Student: The target is a DUF4180 domain-containing protein from Enterobacterales.

Target sequence: MSYAVQQIHDLCLVVFAEAGPMLKDENDVSLFIAPAFEHEAGMIALPVNRLDATFFQLRSGIAGAVLQKFINYRLRVALLGDITPWLAKSNALQDFVREANRGEQVWFLPSLAELEQRLSA

Starting antibody Fv, with heavy (HC) and light (LC) chains each numbered sequentially: VH: QVQLQQPGAELVKPGASVKLSCKASGYTFTDYSIHWVKQRPGRGLEWIGRIDVEFDLIAYNEKFKSKATLQVDKPSSTAYMQLSSLTSEDSAVYYCARSDISGILSFDYWGQGTTLTVSS VL: QAVVTQESALTTSPGETVTLTCRSSTGAVTDGSDVNWVQEKPDHLFTGLIGGTSNRIPGVPARFSGSLIGDKAALTITGGQTEDEAIYFCALRLGKTSVFGGGTKLTVL

In silico complex, binder last:
Amino acid sequence: MSYAVQQIHDLCLVVFAEAGPMLKDENDVSLFIAPAFEHEAGMIALPVNRLDATFFQLRSGIAGAVLQKFINYRLRVALLGDITPWLAKSNALQDFVREANRGEQVWFLPSLAELEQRLSA
Amino acid sequence: QVQLQQPGAELVKPGASVKLSCKASGYTFTDYSIHWVKQRPGRGLEWIGRIDVEFDLIAYNEKFKSKATLQVDKPSSTAYMQLSSLTSEDSAVYYCARSDISGILSFDYWGQGTTLTVSS
Amino acid sequence: QAVVTQESALTTSPGETVTLTCRSSTGAVTDGSDVNWVQEKPDHLFTGLIGGTSNRIPGVPARFSGSLIGDKAALTITGGQTEDEAIYFCALRLGKTSVFGGGTKLTVL
């Protein structure tokens, strides 16, 4: 079992386990889209340790391609965990994360607890 | 030039199965979904289901879950719908139609329809 | 079990503006409903007009526009023409399924 399903208000959330196959690029997104589709989820929560390092290297284009696939499938995405080492190395990533967190589509949050608090407020 | 090509007609006997085809051209097949729609005279349009081509994600109208099976063949850019245990109620025109994955451009291009006649 | 309701018939004249509506039994129609408008002309000729509530499909004349009005979706034909005589269907996305309305027969006299 690689995920749990939660309901928070009227939002169905699929929470992926920290253990499991890596999401390396847009070709791997089906592993996360299929459970969300089955459960009619509006959001997935994905631990950052499931992301390949190239995701955080914005010049690779991987983040844009992966996140656009989730957006196309009408999924909001919460990326959970500590990304401080990556933020320390990249002003572009800092700007990207700041802008994403101001919106509704993609959030970078420290933990599931913070996500649950944000969705419950 | 986006096209969805369907055979014009199929004649089958009650109790049999039929596999209707929808050959796509003029676009990247895997970036879209294919929908199937039933039309009978005076009954409007009934949505049967959709298949998201890239990942084979399928959704069915509950009325058709035991009747229809959706498939794609990516190499040939062809979508298929199999209808089983045919009765006269299955006589209709069946369309395939395209939507982008996001759903913003749903039902933008349609096939010409296949007229299915179920007759003894 | 969702029902999508459209006017069964409307009559207009060349040059007039007409608005067709589309409502859902499950509640207000929103941007998340991904409203689509489709035209059926004689001999089963179906063409898409509007997707995503307001996005005109390439090649569709500018006189066709889609919007939300109150709790309904709307297709507006500004300056209707005789070739616009057709049946117009809306389709709504409800979860992972889609539901068509009953269709509006538009007569242009």

Tutor: All structures and binding outcomes here are predictions, with no affinity measurements behind them.

Student: What happens in the first trial, with HC I101→V and LC V29→I?

Tutor: The modelled interaction gets stronger, and both substitutions stay. In HC CDR3, the smaller valine rests against the target's helical N72 and Y73, just as isoleucine does. LC 29 has no lasting target contact either way, so the contacts don't explain the gain.

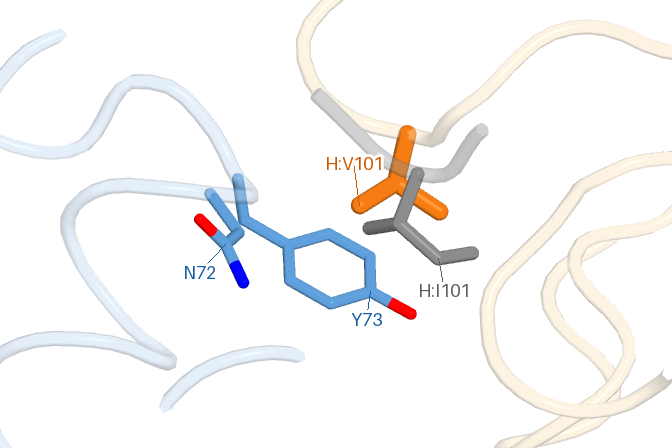
HC I101→V beside target N72 and Y73, with the old side chain gray, the new one orange and target residues blue. The close-ups each come from a single predicted structure, whose polar contacts are dashed; the text goes by what most predictions agree on, which may be fewer bonds.

Student: Building on that, what about HC S99→G and HC I104→E?

Tutor: This pair is predicted to boost binding and joins the best design so far. Both CDR3 positions start without stable target contacts. G99 still has none, but E104 grazes R74, on a target loop, and HC D52 gains a hydrogen bond to target Y73. An acid near arginine plausibly helps, though glycine may also let the binder's loop settle differently.

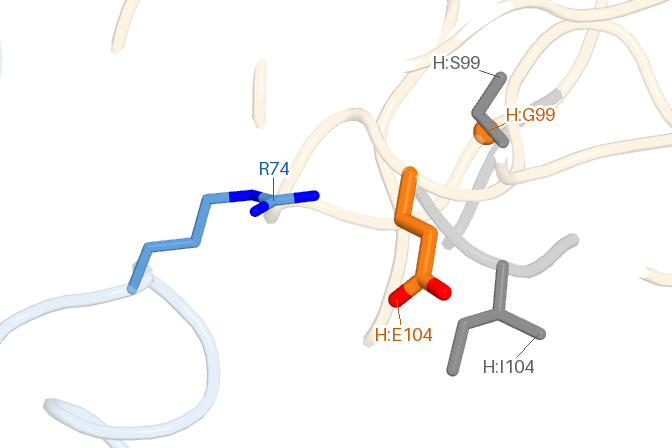
HC I104→E and HC S99→G with target R74, the old binder overlaid on the new pose.

Student: And HC S106→P with LC D34→F?

Tutor: That design is predicted to bind far worse. LC D34, in CDR1, forms a salt bridge with target R74, whereas phenylalanine makes no lasting contact. HC S102 also loses its backbone hydrogen bond to R74, and a new bridge from HC E104 evidently doesn't compensate. HC 106 stays off the target, but proline might distort CDR3.

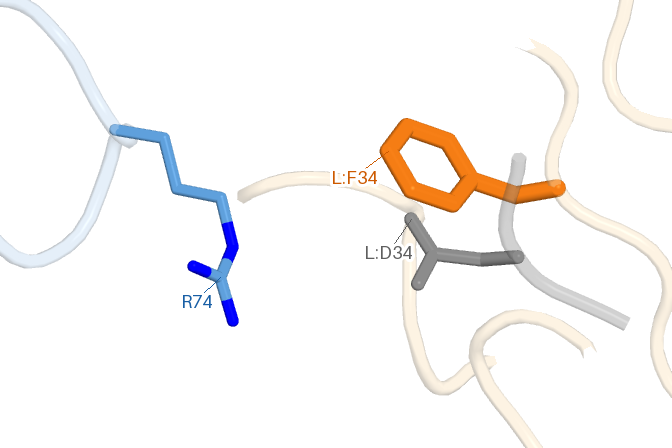
LC D34→F near target R74.

Student: How does LC D34→F fare with HC L105→I?

Tutor: The modelled interaction gets weaker. The phenylalanine now lies against target R74, but cannot replace the aspartate's charge. HC E104 again picks up a bridge, while HC S102 loses its hydrogen bond and HC F55 loses target V29. Neither side chain at HC 105 engages the target.

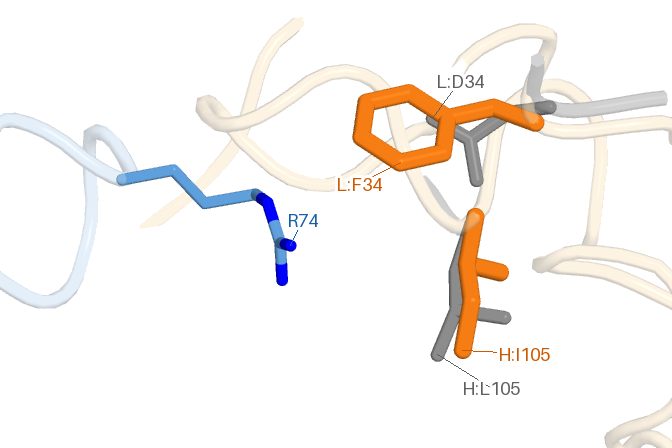
LC D34→F and HC L105→I with target R74.

Student: And with HC D100→T as its partner?

Tutor: That combination is predicted to diminish binding. HC 100 has no stable target contact before or after. LC F34 again trades the salt bridge for packing, and the hydrogen bonds from HC D52 and HC S102 disappear. LC D34→F is never tested alone, but setbacks with three different partners suggest that target R74 favors an acid here.

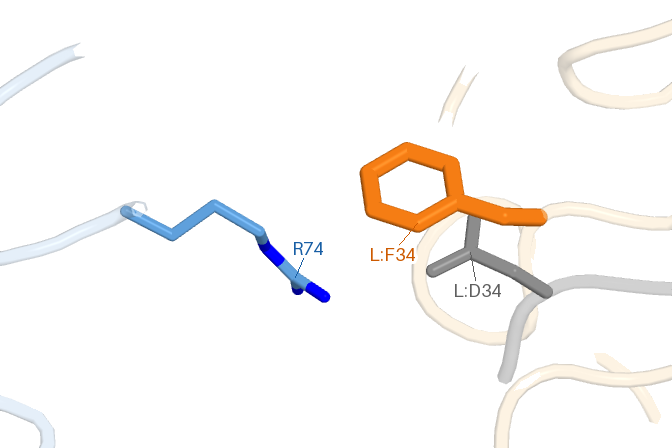
LC D34→F beside target R74.

Student: What do HC A59→S and HC V101→G do?

Tutor: They are predicted to be severely damaging. Beforehand, HC A59 in CDR2 brushes target F37, and HC V101 sits against target N72 and Y73. The variant has no reliable modelled pose, so its contacts are unknown. Glycine may remove needed packing and loosen the loop, but that is inference.

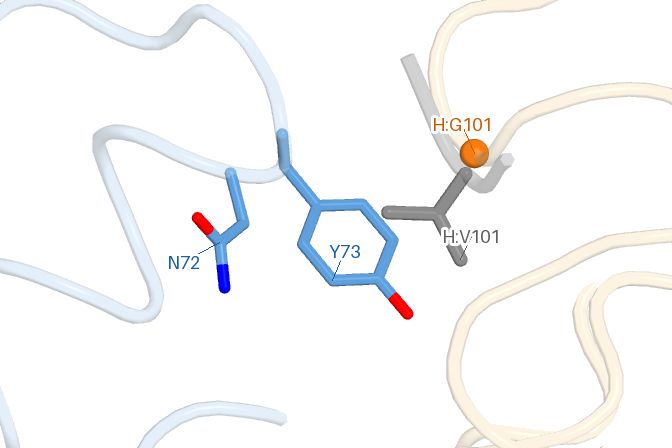
HC V101→G with target N72 and Y73.

Student: Suppose the trial is HC E54→W with HC V101→Q?

Tutor: The modelled interaction gets much weaker. In CDR2, tryptophan only leans on target K69, where glutamate forms a salt bridge. HC Q101 touches and hydrogen-bonds to target Y73 but loses N72. HC L57 also leaves Y73, and HC S102 and LC K96 lose hydrogen bonds. Both the missing charge and the longer, polar side chain at HC 101 could matter.

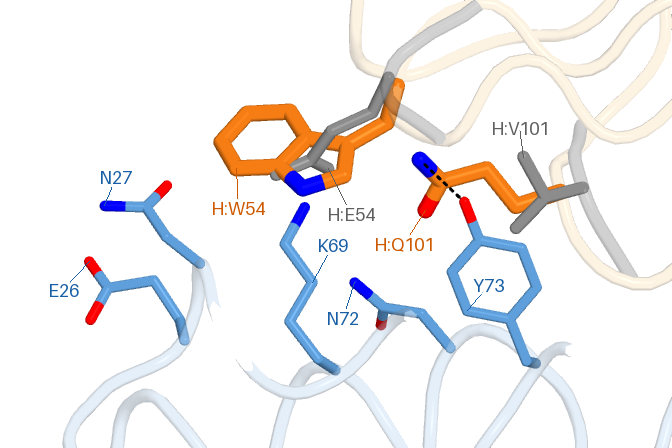
HC V101→Q and HC E54→W with target E26, N27, K69, N72 and Y73.

Student: How about HC S102→F and LC G95→S?

Tutor: Together they are predicted to weaken binding. HC F102 still touches target R74 but lacks the backbone hydrogen bonds that S102 makes to N72 and R74. LC D34 loses its bridge to R74 as HC E104 gains one. In LC CDR3, serine turns a glancing contact with target E40 into a hydrogen bond, apparently too little to offset what may be crowding around R74.

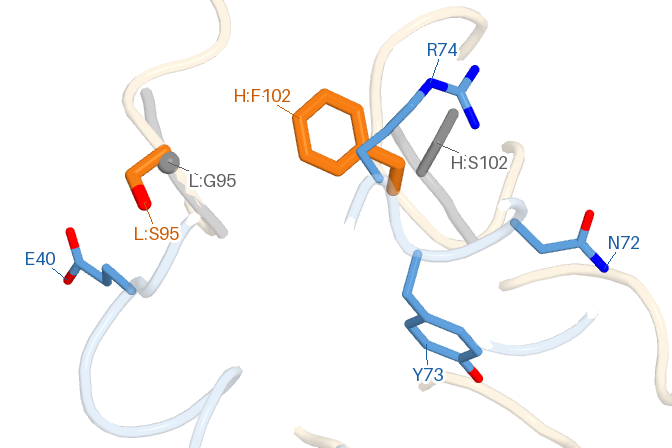
HC S102→F and LC G95→S with target E40, N72, Y73 and R74.

Student: What comes of HC D52→F with HC L57→I?

Tutor: The result is predicted to bind worse. Both sit in CDR2. HC F52 contacts target F37 and Y73 but cannot make the aspartate's hydrogen bond to Y73. HC I57 keeps target A34 and F37 while exchanging Y73 for I33. HC S102 loses its hydrogen bond to target R74, and LC K96 slips off target E40. Extra hydrophobic surface seems a poor exchange for these polar contacts.

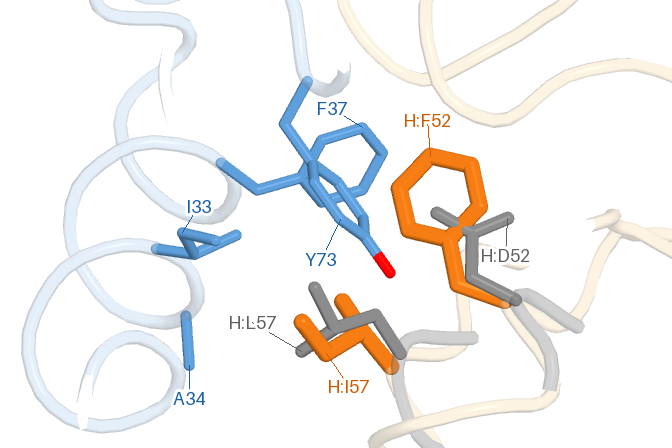
HC L57→I and HC D52→F with target I33, A34, F37 and Y73.

Student: And HC F55→L with HC G103→A?

Tutor: Here the modelled interaction gets weaker. HC F55, in CDR2, covers target V29, S30, I33 and Y73, and leucine no longer reaches V29. HC A103 loses glycine's faint contact with target R74, and LC K96 loses its hydrogen bond to the backbone of target E38. The ring may fill this helical patch better, though alanine could also strain CDR3.

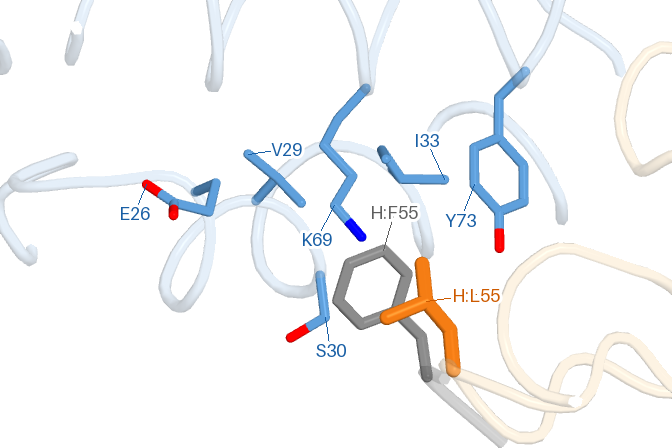
HC F55→L with target E26, V29, S30, I33, K69 and Y73.

Student: What about HC S33→V and LC R93→K?

Tutor: These are predicted to be advantageous, and both carry forward. LC R93, in CDR3, puts a positive charge against target R74. Lysine is also positive but has no persistent contact there. HC E104 now forms a salt bridge with R74 alongside LC D34, although HC L57 leaves target Y73. Relieved repulsion is a plausible reason, but HC 33 in CDR1, off the target before and after, could contribute indirectly.

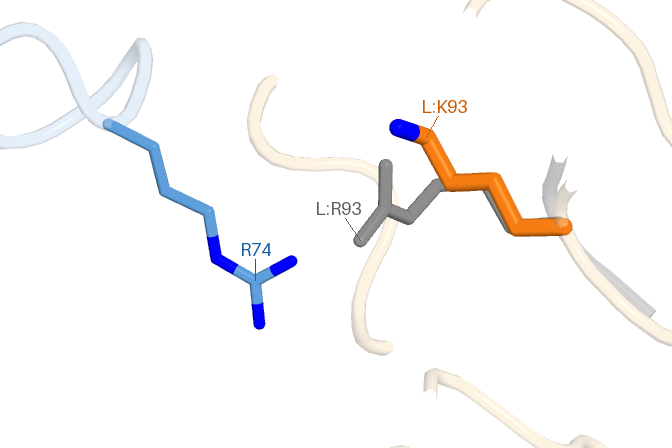
LC R93→K near target R74.

Student: From that design, what do HC E104→Q and LC K96→E give?

Tutor: They are predicted to diminish binding sharply. Neutral glutamine only skims target R74, so that salt bridge goes. LC K96, in CDR3, lies against target F37 and E40 and hydrogen-bonds to the E38 backbone. Glutamate keeps F37 and makes a backbone hydrogen bond to E40, but loses E38 and brings negative charge to an acidic patch. Either charge change could be costly.

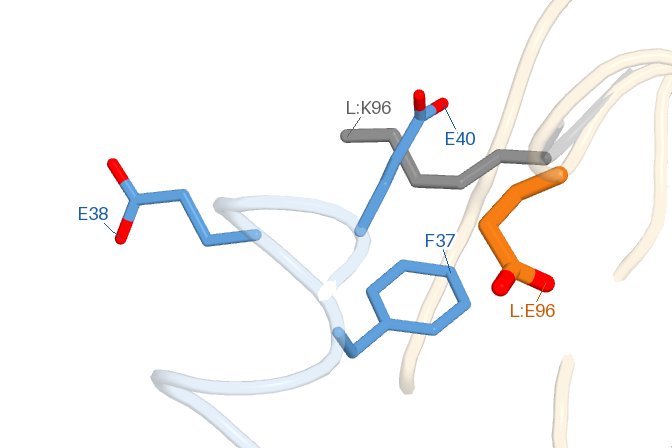
LC K96→E with target F37, E38 and E40.

Student: And HC F55→V with HC S102→N?

Tutor: The design is predicted to bind much worse. Valine retains target S30 but loses V29 and Y73. HC N102 touches target R74 as serine does and adds a backbone hydrogen bond to it. Lost packing at HC 55 is the likelier cause, in line with the leucine trial, though neither isolates it.

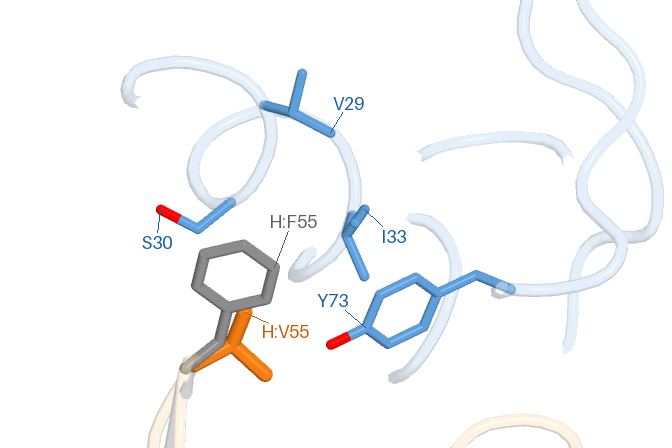
HC F55→V with target V29, S30, I33 and Y73.

Student: What happens with HC D52→N and LC G95→S?

Tutor: This pair is predicted to weaken binding greatly. Asparagine keeps the hydrogen bond to target Y73 but not the packing, and HC F55 loses target V29. LC S95 again hydrogen-bonds to target E40. These modest shifts don't readily explain so large a drop. The aspartate's charge may matter, or LC 95 may need glycine's flexibility.

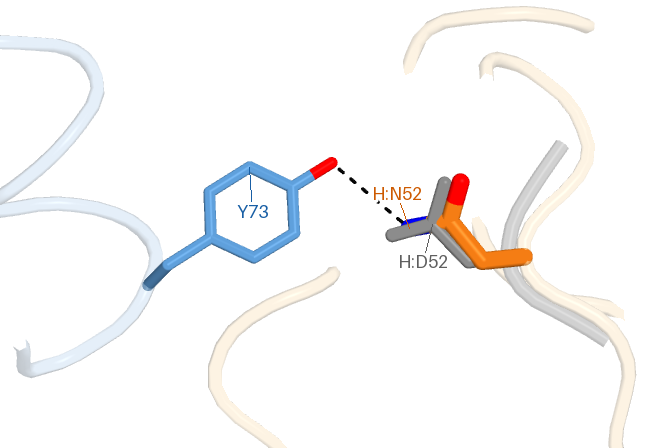
HC D52→N beside target Y73.

Student: Which design is best overall?

Tutor: The one combining HC S33→V, S99→G, I101→V and I104→E with LC V29→I and R93→K. It is predicted to bind far better than the start, with a confidently modelled interface.

Final sequence: VH: QVQLQQPGAELVKPGASVKLSCKASGYTFTDYVIHWVKQRPGRGLEWIGRIDVEFDLIAYNEKFKSKATLQVDKPSSTAYMQLSSLTSEDSAVYYCARGDVSGELSFDYWGQGTTLTVSS VL: QAVVTQESALTTSPGETVTLTCRSSTGAITDGSDVNWVQEKPDHLFTGLIGGTSNRIPGVPARFSGSLIGDKAALTITGGQTEDEAIYFCALKLGKTSVFGGGTKLTVL

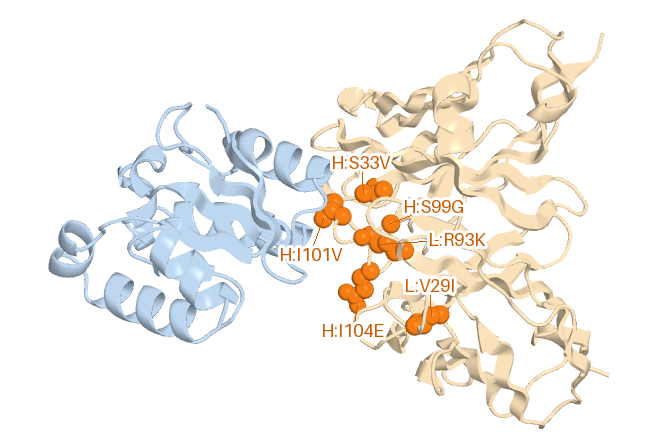
The whole final complex, with the target pale blue, the binder pale orange and side chains that differ from the start as orange spheres.

Student: So what does this target want from a binder?

Tutor: The predictions favor acids at LC 34 and HC 104 around target R74, with no arginine pressing in from LC 93, and glutamate at HC 54 facing target K69. Along the target's helices they favor aspartate at HC 52 bonding to Y73, an aromatic ring at HC 55 over V29, S30 and Y73, leucine at HC 57 on A34 and F37, and a compact hydrophobic side chain at HC 101 against N72 and Y73. HC R50 also rests on target F37, while lysine at LC 96 suits the acidic stretch around target E38 and E40.

They disfavor removing or reversing those charges, shrinking HC 55, putting glycine or glutamine at HC 101, and enlarging HC S102 or LC G95. Because the substitutions all come in pairs, each single-position preference remains an inference.